# Mutations in an antibody Fv against ribosomal protein bS16

The binder covered a surface of small ribosomal subunit protein bS16 (Terrabacteria group) formed by strands, loops and an adjoining helix, where hydrophobic side chains lay among charged ones. All structures and binding effects described here were computed, and none was measured.

Target sequence: MAVKLRLKRIGGRQKPFYRIVAADSRSPRDGKFIEMIGTYNPVKGKDEINIDEEKALKWLNNGAEVTDTVRNIFSRKGIMEKYANSKTKASKKEVKKD

Starting Fv: VH: EVQLVQSGAEVKKPGESLRISCKGSGYSFTDYKYSWVRQMPGKGLEWMGRIIPGYSITNYSPSFQGHVTLSADKSISTAYLQWSSLKASDTAIYYCAREEFSPYNYFDSWGQGTLVTVSS VL: DIQMTQSPSSLSASVGDRVTITCRASQSIFTDLNWYQQKPGKAPKLLIYAADKLESGVPSRFSGRLSGTDFTLTISSLQPEDFATYYCQQSFISPYTFGQGTKVEIK

In silico complex, binder last:
């Protein structure tokens, strides 16, 4: 079953606020979601980003697809680097076994 | 009829292991999430963590991380709360609660509670 | 963590009284606030979800309101079966947190 990490808007038109959620890829953008991973409050000059890093990494390791916006947010918080590093360590471990 | 039936009361000594259960019936077990809530004697409610059986995902409150393990067996519609080493401070009533996959996470059904007593 | 400060911690009231219990969140939680009732020796029971939505089967004398980070549970005319402890609970961000409870007792 495919899972996507995406933004879900909960703020009004004049005060946007987003959940970062894991959702089934077939679910509508404004529909049900599996769980909340964090929040994104876009404020000019000082965006507020709060992410449960353990949840984010769990979903990435489970093969969840990530929207461009969420990928950018994760990169700004160092999560994509941690994810890439964990894959690199696993690959080096396998190669050293010769 | 929707029911969450928990295993019976337990009396244990510090250092012992324990697993308690919560069996769901009257609905599709994997359509929901399951939280465990502790209530110490004379105290309020504390969220311990949640399992999402359909995706094999667990989340723990920082206060319980590393002390308890949540699990589920989908084939028998049962969620579990487990300690590898009980402490006297684990004496409490433990509730399981069912939660929908909705934008508003609320506990719409609760088990009857399991009293766990840990004493020397 | 989001702290939920519930007040009062206890109150005494008579049958027929209007009772108001408040709960304040330490940050914005939008409408992700639930109210539960717990009678001695029993599991909690959901009353109100999403701040102001009445759960099916719950009497209409129960209502919820919000203003910013302040949430209220009101019982318009207290009945004998309403003497219990009431908890608010935020469901916006993990870990979910409860208020410390409000015990409603017979005057």
């Amino acid at each position: 079953m495919a899972v996507k990490l995406r933004l879900k808007r909960i703020g009004g038109r004049q005060k946007p606020f987003y959940r970062i959620v894991a959702a089934d890829s077939r679910s509508p953008r404004d529909g049900k979601f599996i769980e909340m991973i964090g929040t994104y409050n876009p404020v000019k000059g000082k965006d507020e980003i709060n992410i449960d890093e353990e949840k984010a990494l769990k979903w990435l390791n489970n093969g969840a697809e990530v929207t461009d916006t969420v990928r950018n947010i994760f990169s700004r918080k160092g999560i994509m680097e941690k994810y890439a590093n964990s894959k690199t360590k696993a690959s080096k471990k396998e190669v050293k076994k010769d | 009829e929707v029911q969450l039936v928990q295993s019976g009361a337990e009396v244990k000594k510090p250092g012992e292991s324990l697993r308690i259960s919560c069996k769901g019936s009257g609905y599709s077990f994997t359509d929901y999430k399951y939280s465990w809530v502790r209530q110490m004697p004379g105290k309020g409610l504390e969220w311990m963590g949640r399992i999402i059986p359909g995706y094999s995902i667990t989340n723990y409150s920082p206060s319980f991380q590393g002390h308890v393990t949540l699990s589920a067996d989908k084939s028998i519609s049962t969620a579990y709360l487990q300690w590898s080493s009980l402490k006297a401070s684990d004496t409490a009533i433990y509730y399981c609660a069912r939660e929908e996959f909705s934008p508003y996470n609320y506990f719409d059904s609760w088990g009857q509670g399991t009293l766990v007593t840990v004493s020397s | 963590d989001i702290q939920m400060t519930q007040s009062p911690s206890s109150l005494s009231a008579s049958v027929g009284d209007r009772v108001t219990i408040t709960c304040r969140a330490s940050q914005s939680i939008f409408t992700d606030l639930n109210w539960y009732q717990q009678k001695p020796g029993k599991a909690p029971k959901l009353l109100i979800y999403a701040a102001d939505k009445l759960e099916s089967g719950v009497p209409s004398r129960f209502s919820g309101r919000l203003s910013g980070t302040d949430f209220t549970l009101t019982i318009s005319s207290l009945q004998p079966e309403d003497f219990a402890t009431y908890y608010c609970q935020q469901s916006f961000i993990s870990p979910y947190t409860f208020g410390q409870g409000t015990k409603v007792e017979i005057k």

Binder residues carry H: for the heavy chain or L: for the light chain and are numbered sequentially along each. Unprefixed residues belong to the target.

Initially, H:Tyr55 and H:Ile57 rested against Trp59, H:Phe101 against Ile34, and L:Phe30 and L:Phe92 against Ile10 and Phe17. Salt bridges joined H:Arg50 to Glu35 and L:Asp32 to Arg19. Each variant was compared with its parent, the best design up to that point.

## H:K33F

H:K33F, in CDR-H1, was expected to reduce affinity sharply and was discarded. The lysine had donated a hydrogen bond to the Ile34 backbone, which phenylalanine cannot do. That loss may have mattered, but the variant could not be placed reliably on the target.

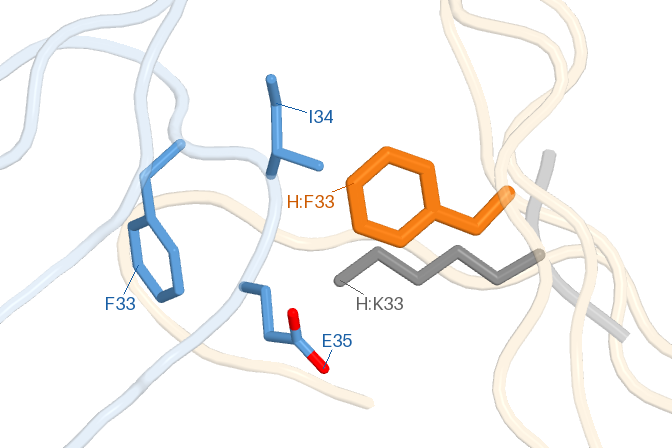
H:K33F is shown near Phe33, Ile34 and Glu35, with the old side chain gray, the new one orange and target residues blue. These views use one predicted model apiece and draw its polar contacts as dashes; the text goes by what most predictions agree on, which may be fewer bonds.

## H:I57K

The predicted effect of H:I57K, in CDR-H2, was strongly negative, and the parent stood. Isoleucine had packed against Trp59, whereas the variant gave no dependable binding geometry. A positive charge probably suited neither that aromatic surface nor neighboring Lys58.

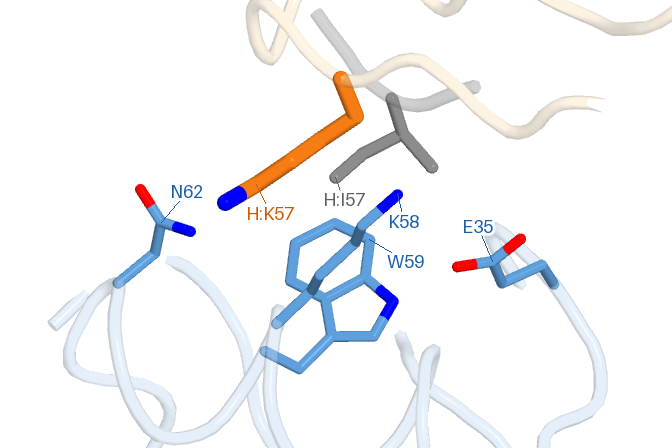
H:I57K is shown with Glu35, Lys58, Trp59 and Asn62.

## H:S102G

H:S102G, in CDR-H3, was expected to enhance affinity, and this variant became the parent. Serine had only grazed Lys32 and Phe33, while glycine formed a backbone-to-backbone hydrogen bond with Phe33. Removing the side chain may have let the two main chains approach more closely.

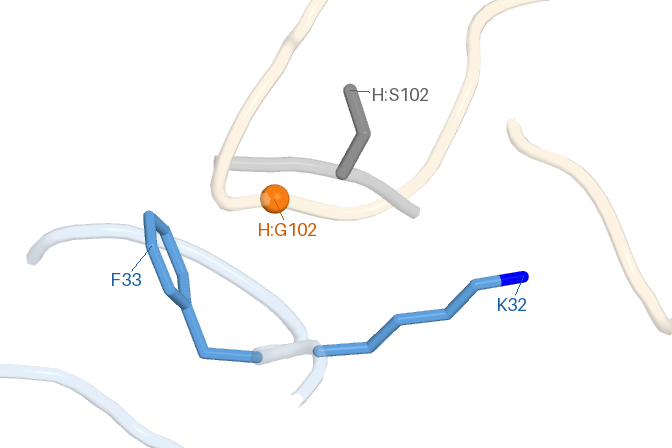
H:S102G is shown beside Lys32 and Phe33.

## H:P103E

With H:P103E in CDR-H3, the Fv was less likely to bind, by the model, so proline stayed. It had lightly touched Lys8, Arg19 and Gly31 through Phe33. Glutamate packed against Lys8 and Phe33 and formed a salt bridge with Lys8. These apparently favorable contacts did not explain the decline.

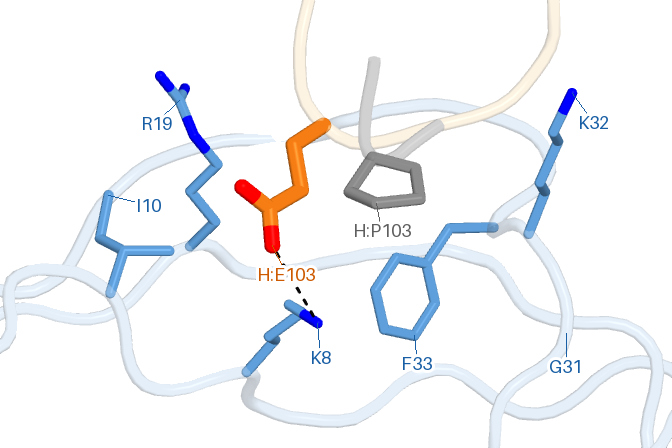
H:P103E is shown among Lys8, Ile10, Arg19, Gly31, Lys32 and Phe33.

## H:I57V

H:I57V left predicted affinity essentially unchanged and was not adopted. Valine preserved the Trp59 contact and also lay against Lys58. Together with the lysine result, this suggested that the position tolerated a smaller side chain if it remained hydrophobic.

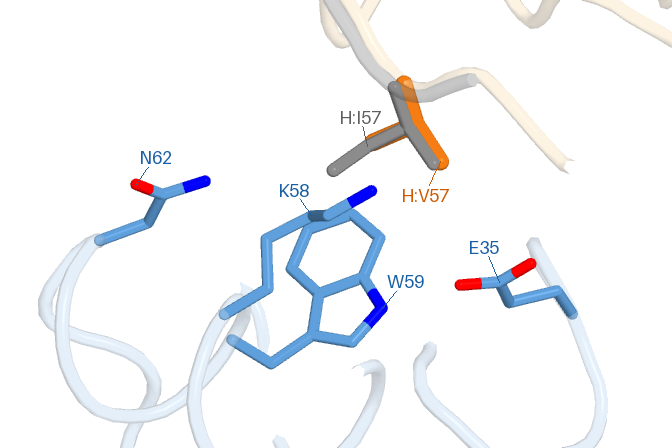
H:I57V is shown with Glu35, Lys58, Trp59 and Asn62.

## L:F30I

The CDR-L1 mutation L:F30I had a large negative predicted effect and was dropped. Isoleucine still met Ile10 and Phe17, but L:Phe92 lost its contact with Ile10, and H:Ile52 its contact with Glu35. The broad aromatic ring may have supported surrounding packing in a way that a branched side chain could not.

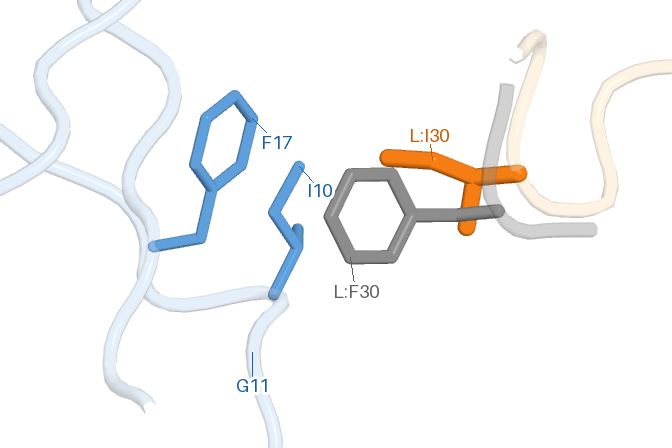
L:F30I is shown beside Ile10, Gly11 and Phe17.

## H:I52L

By the model, H:I52L in CDR-H2 made binding much less likely, and the parent was retained. Isoleucine had rested on Ile34 and Glu35; with leucine, no trustworthy complex emerged. Because the two are isomers, the position of the branch probably mattered more than hydrophobicity.

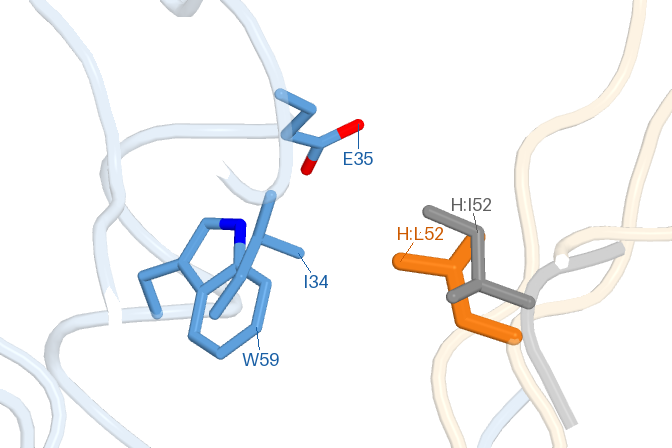
H:I52L is shown near Ile34, Glu35 and Trp59.

## H:I52Y, H:Y55H, L:F30L and L:S94L

Together, H:I52Y, H:Y55H, L:F30L and L:S94L were expected to reduce affinity greatly, and none was kept. Three packing residues were replaced: H:Ile52 on Ile34 and Glu35, H:Tyr55 on Val3, Ile34 and Trp59, and L:Phe30 on Ile10 and Phe17. L:Ser94, in CDR-L3, had only brushed Lys55. The variant's placement was too uncertain to interpret, and no single mutation could be blamed.

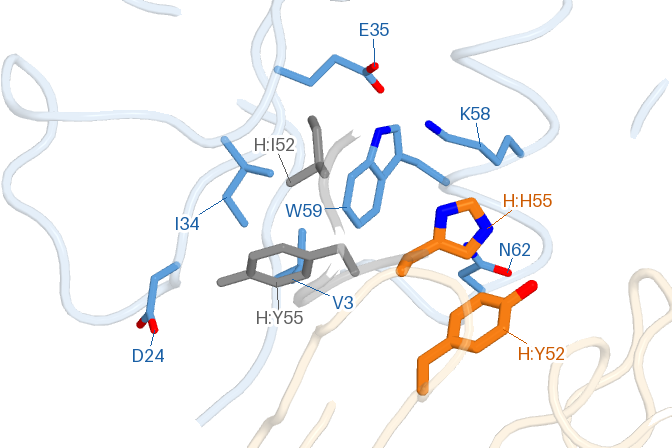
H:Y55H and H:I52Y are shown with target residues including Val3, Ile34, Glu35 and Trp59.

## H:G54R, H:F101Y, H:P103E and L:T31N

The predicted effect of combining H:G54R, H:F101Y, H:P103E and L:T31N was positive, and all four passed into the new parent. In CDR-H3, H:Glu103 replaced proline's glancing contacts with packing and salt bridges to both Lys8 and Arg19. H:Tyr101 lay on Ile34, whereas the parent's phenylalanine had lain on Lys32. L:Asn31 hydrogen-bonded to Arg19, where threonine had made no stable contact. Neither glycine nor arginine at H:54 engaged the target consistently.

The binder also shifted. H:Lys33 gained a salt bridge with Glu35, H:Ile57 reached Asn62 and H:Asn59 reached Glu54, while H:Ile52 left Ile34 and Glu35, and L:Phe30 left Ile10. Since H:P103E alone had been unfavorable, its effect may have depended on its partners or the new orientation.

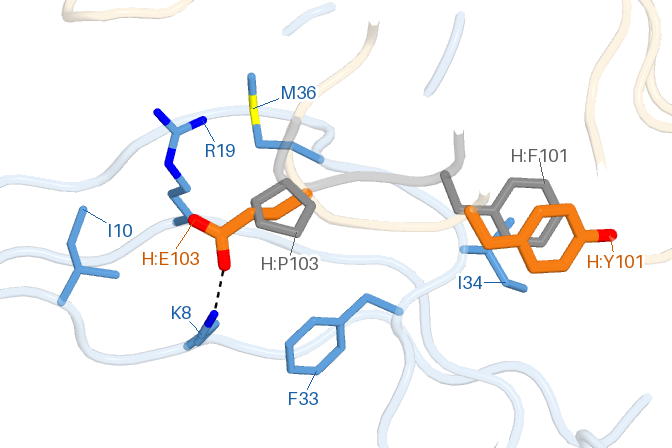
H:P103E and H:F101Y are shown near Lys8, Arg19, Phe33 and Ile34, with the old binder overlaid on the new pose.

## H:N59Y, H:E100Q, L:S94G and L:Y96R

The variant carrying H:N59Y, H:E100Q, L:S94G and L:Y96R was about as likely to bind as its parent, by the model, and did not replace it. H:Tyr59 extended asparagine's Glu54 contact to Glu35, Lys55 and Lys58, and hydrogen-bonded to Glu35 and Trp59. However, H:Gln100 reduced a salt bridge with Lys32 to a hydrogen bond, and L:Gly94 kept only the backbone member of serine's two hydrogen bonds to Asp52. L:Arg96 put a positive charge beside Lys55, where tyrosine had hydrogen-bonded. Gains and losses may have cancelled.

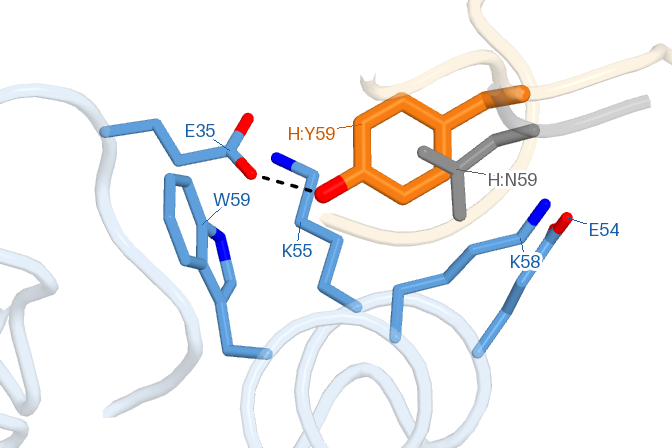
H:N59Y is shown among Glu35, Glu54, Lys55, Lys58 and Trp59.

## H:Y101F

The reversion H:Y101F was expected to reduce affinity, so tyrosine remained. Both rings packed against Ile34, but the variant lost the H:Gly102 backbone bond to Ile34, the H:Lys33 salt bridge and the H:Asn59 contact with Glu54. The hydroxyl therefore seemed to help indirectly, perhaps by steadying the loop's position.

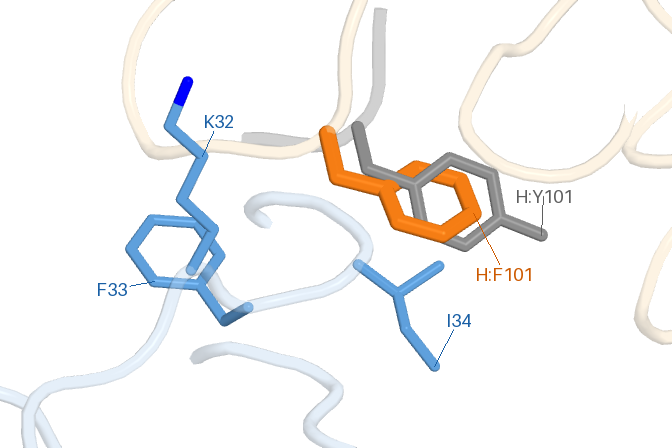
H:Y101F is shown beside Lys32, Phe33 and Ile34.

## L:S94N

For L:S94N, the predicted effect was negative, and serine was kept. Asparagine retained the backbone hydrogen bond to Asp52 and leaned on Lys55, but lost the side-chain bond to Asp52. The heavy-chain contacts lost with H:Y101F disappeared here too. The longer amide may have fitted less well beside Asp52.

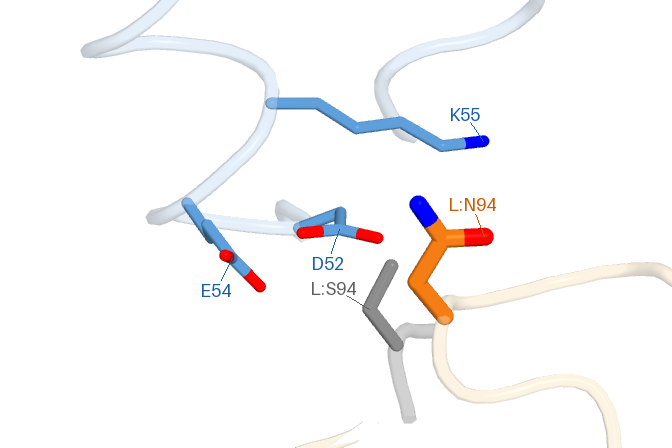
L:S94N is shown with Asp52, Glu54 and Lys55.

## H:R54K, H:E100G, H:E103P and H:Y104I

Introducing H:R54K, H:E100G, H:E103P and H:Y104I made binding less likely, by the model, and the set was rejected. Removing the glutamates eliminated their salt bridges to Lys32, Lys8 and Arg19, with H:Pro103 resting on Phe33 instead. H:Ile104 lost tyrosine's marginal contact with Arg19, and H:54 still had no steady partner. Poorer charge complementarity was a plausible cause, although no mutation was isolated.

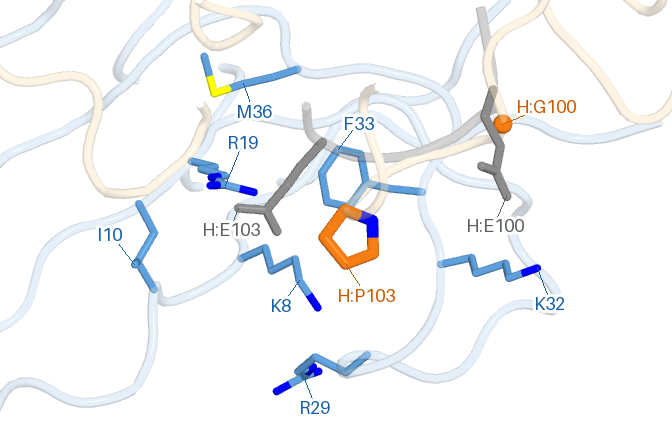
H:E103P and H:E100G are shown with target residues including Lys8, Arg19, Lys32 and Phe33.

## L:S94T

L:S94T was expected to reduce affinity and was not carried forward. Threonine hydrogen-bonded to Lys55 in place of serine's bonds to Asp52. The binder shifted, losing the H:Lys33 salt bridge and the hydrogen bond from H:Tyr55 to Asp24, although H:Ile52 regained its packing. As with asparagine, added bulk may have been hard to accommodate.

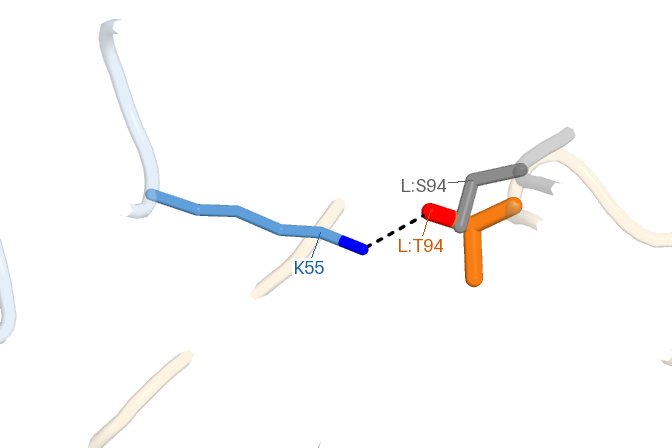
L:S94T is shown beside Lys55, with the old binder overlaid on the new pose.

## L:I93T

A strongly negative effect was predicted for L:I93T in CDR-L3, leaving the parent in place. Isoleucine had packed against Asp52, whereas threonine only skimmed Met36. The H:Lys33 salt bridge and the H:Tyr55 bond to Asp24 were again lost. The smaller, polar side chain probably gave this loop less support.

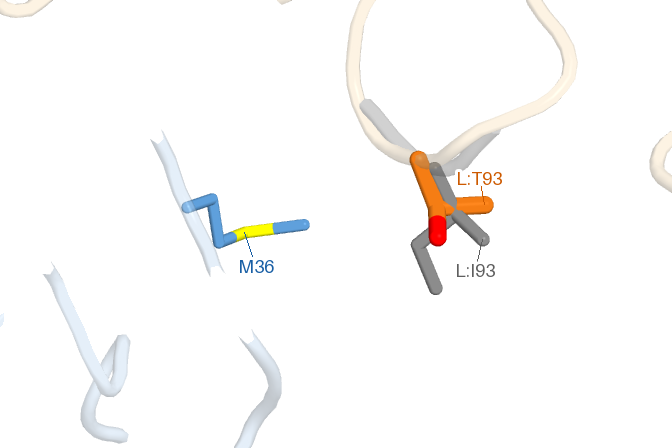
L:I93T is shown near Met36, with the old binder overlaid on the new pose.

## Final design: H:G54R, H:F101Y, H:S102G, H:P103E and L:T31N

The best design carried these five mutations. By the model, it was far more likely to bind than the starting Fv, although confidence in its interface was moderate.

Final Fv: VH: EVQLVQSGAEVKKPGESLRISCKGSGYSFTDYKYSWVRQMPGKGLEWMGRIIPRYSITNYSPSFQGHVTLSADKSISTAYLQWSSLKASDTAIYYCAREEYGEYNYFDSWGQGTLVTVSS VL: DIQMTQSPSSLSASVGDRVTITCRASQSIFNDLNWYQQKPGKAPKLLIYAADKLESGVPSRFSGRLSGTDFTLTISSLQPEDFATYYCQQSFISPYTFGQGTKVEIK

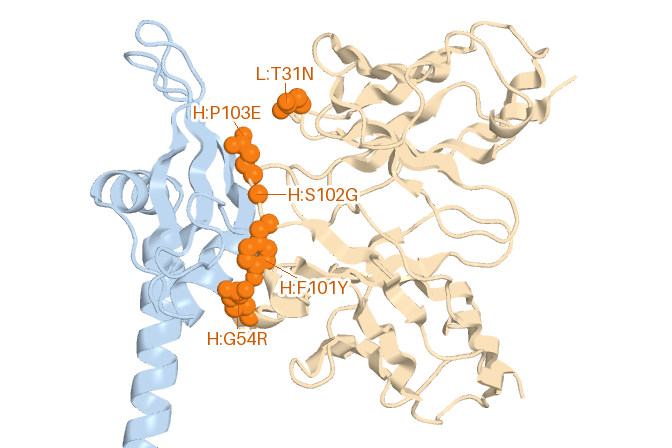
The final complex is shown with the target pale blue, the binder pale orange and side chains that differ from the start as orange spheres.

The predictions favored a CDR-H3 with tyrosine at H:101 against Ile34 and glycine at H:102 pairing with the target backbone. Around Lys8, Arg19 and Lys32, the preferred design offered H:Glu100, H:Glu103, L:Asn31 and L:Asp32, although H:Glu103 was favored only in combination. H:Lys33 and H:Arg50 supplied the opposite charge for Glu35.

Elsewhere, the predictions favored closely fitted packing: phenylalanine at L:30 against Phe17, isoleucine at L:93, and isoleucine or valine at H:57 alongside H:Tyr55 on Trp59. A small serine at L:94 suited Asp52. They disfavored phenylalanine at H:33, lysine at H:57, larger side chains at L:94, and even modest changes of shape or polarity such as H:I52L, L:F30I and L:I93T.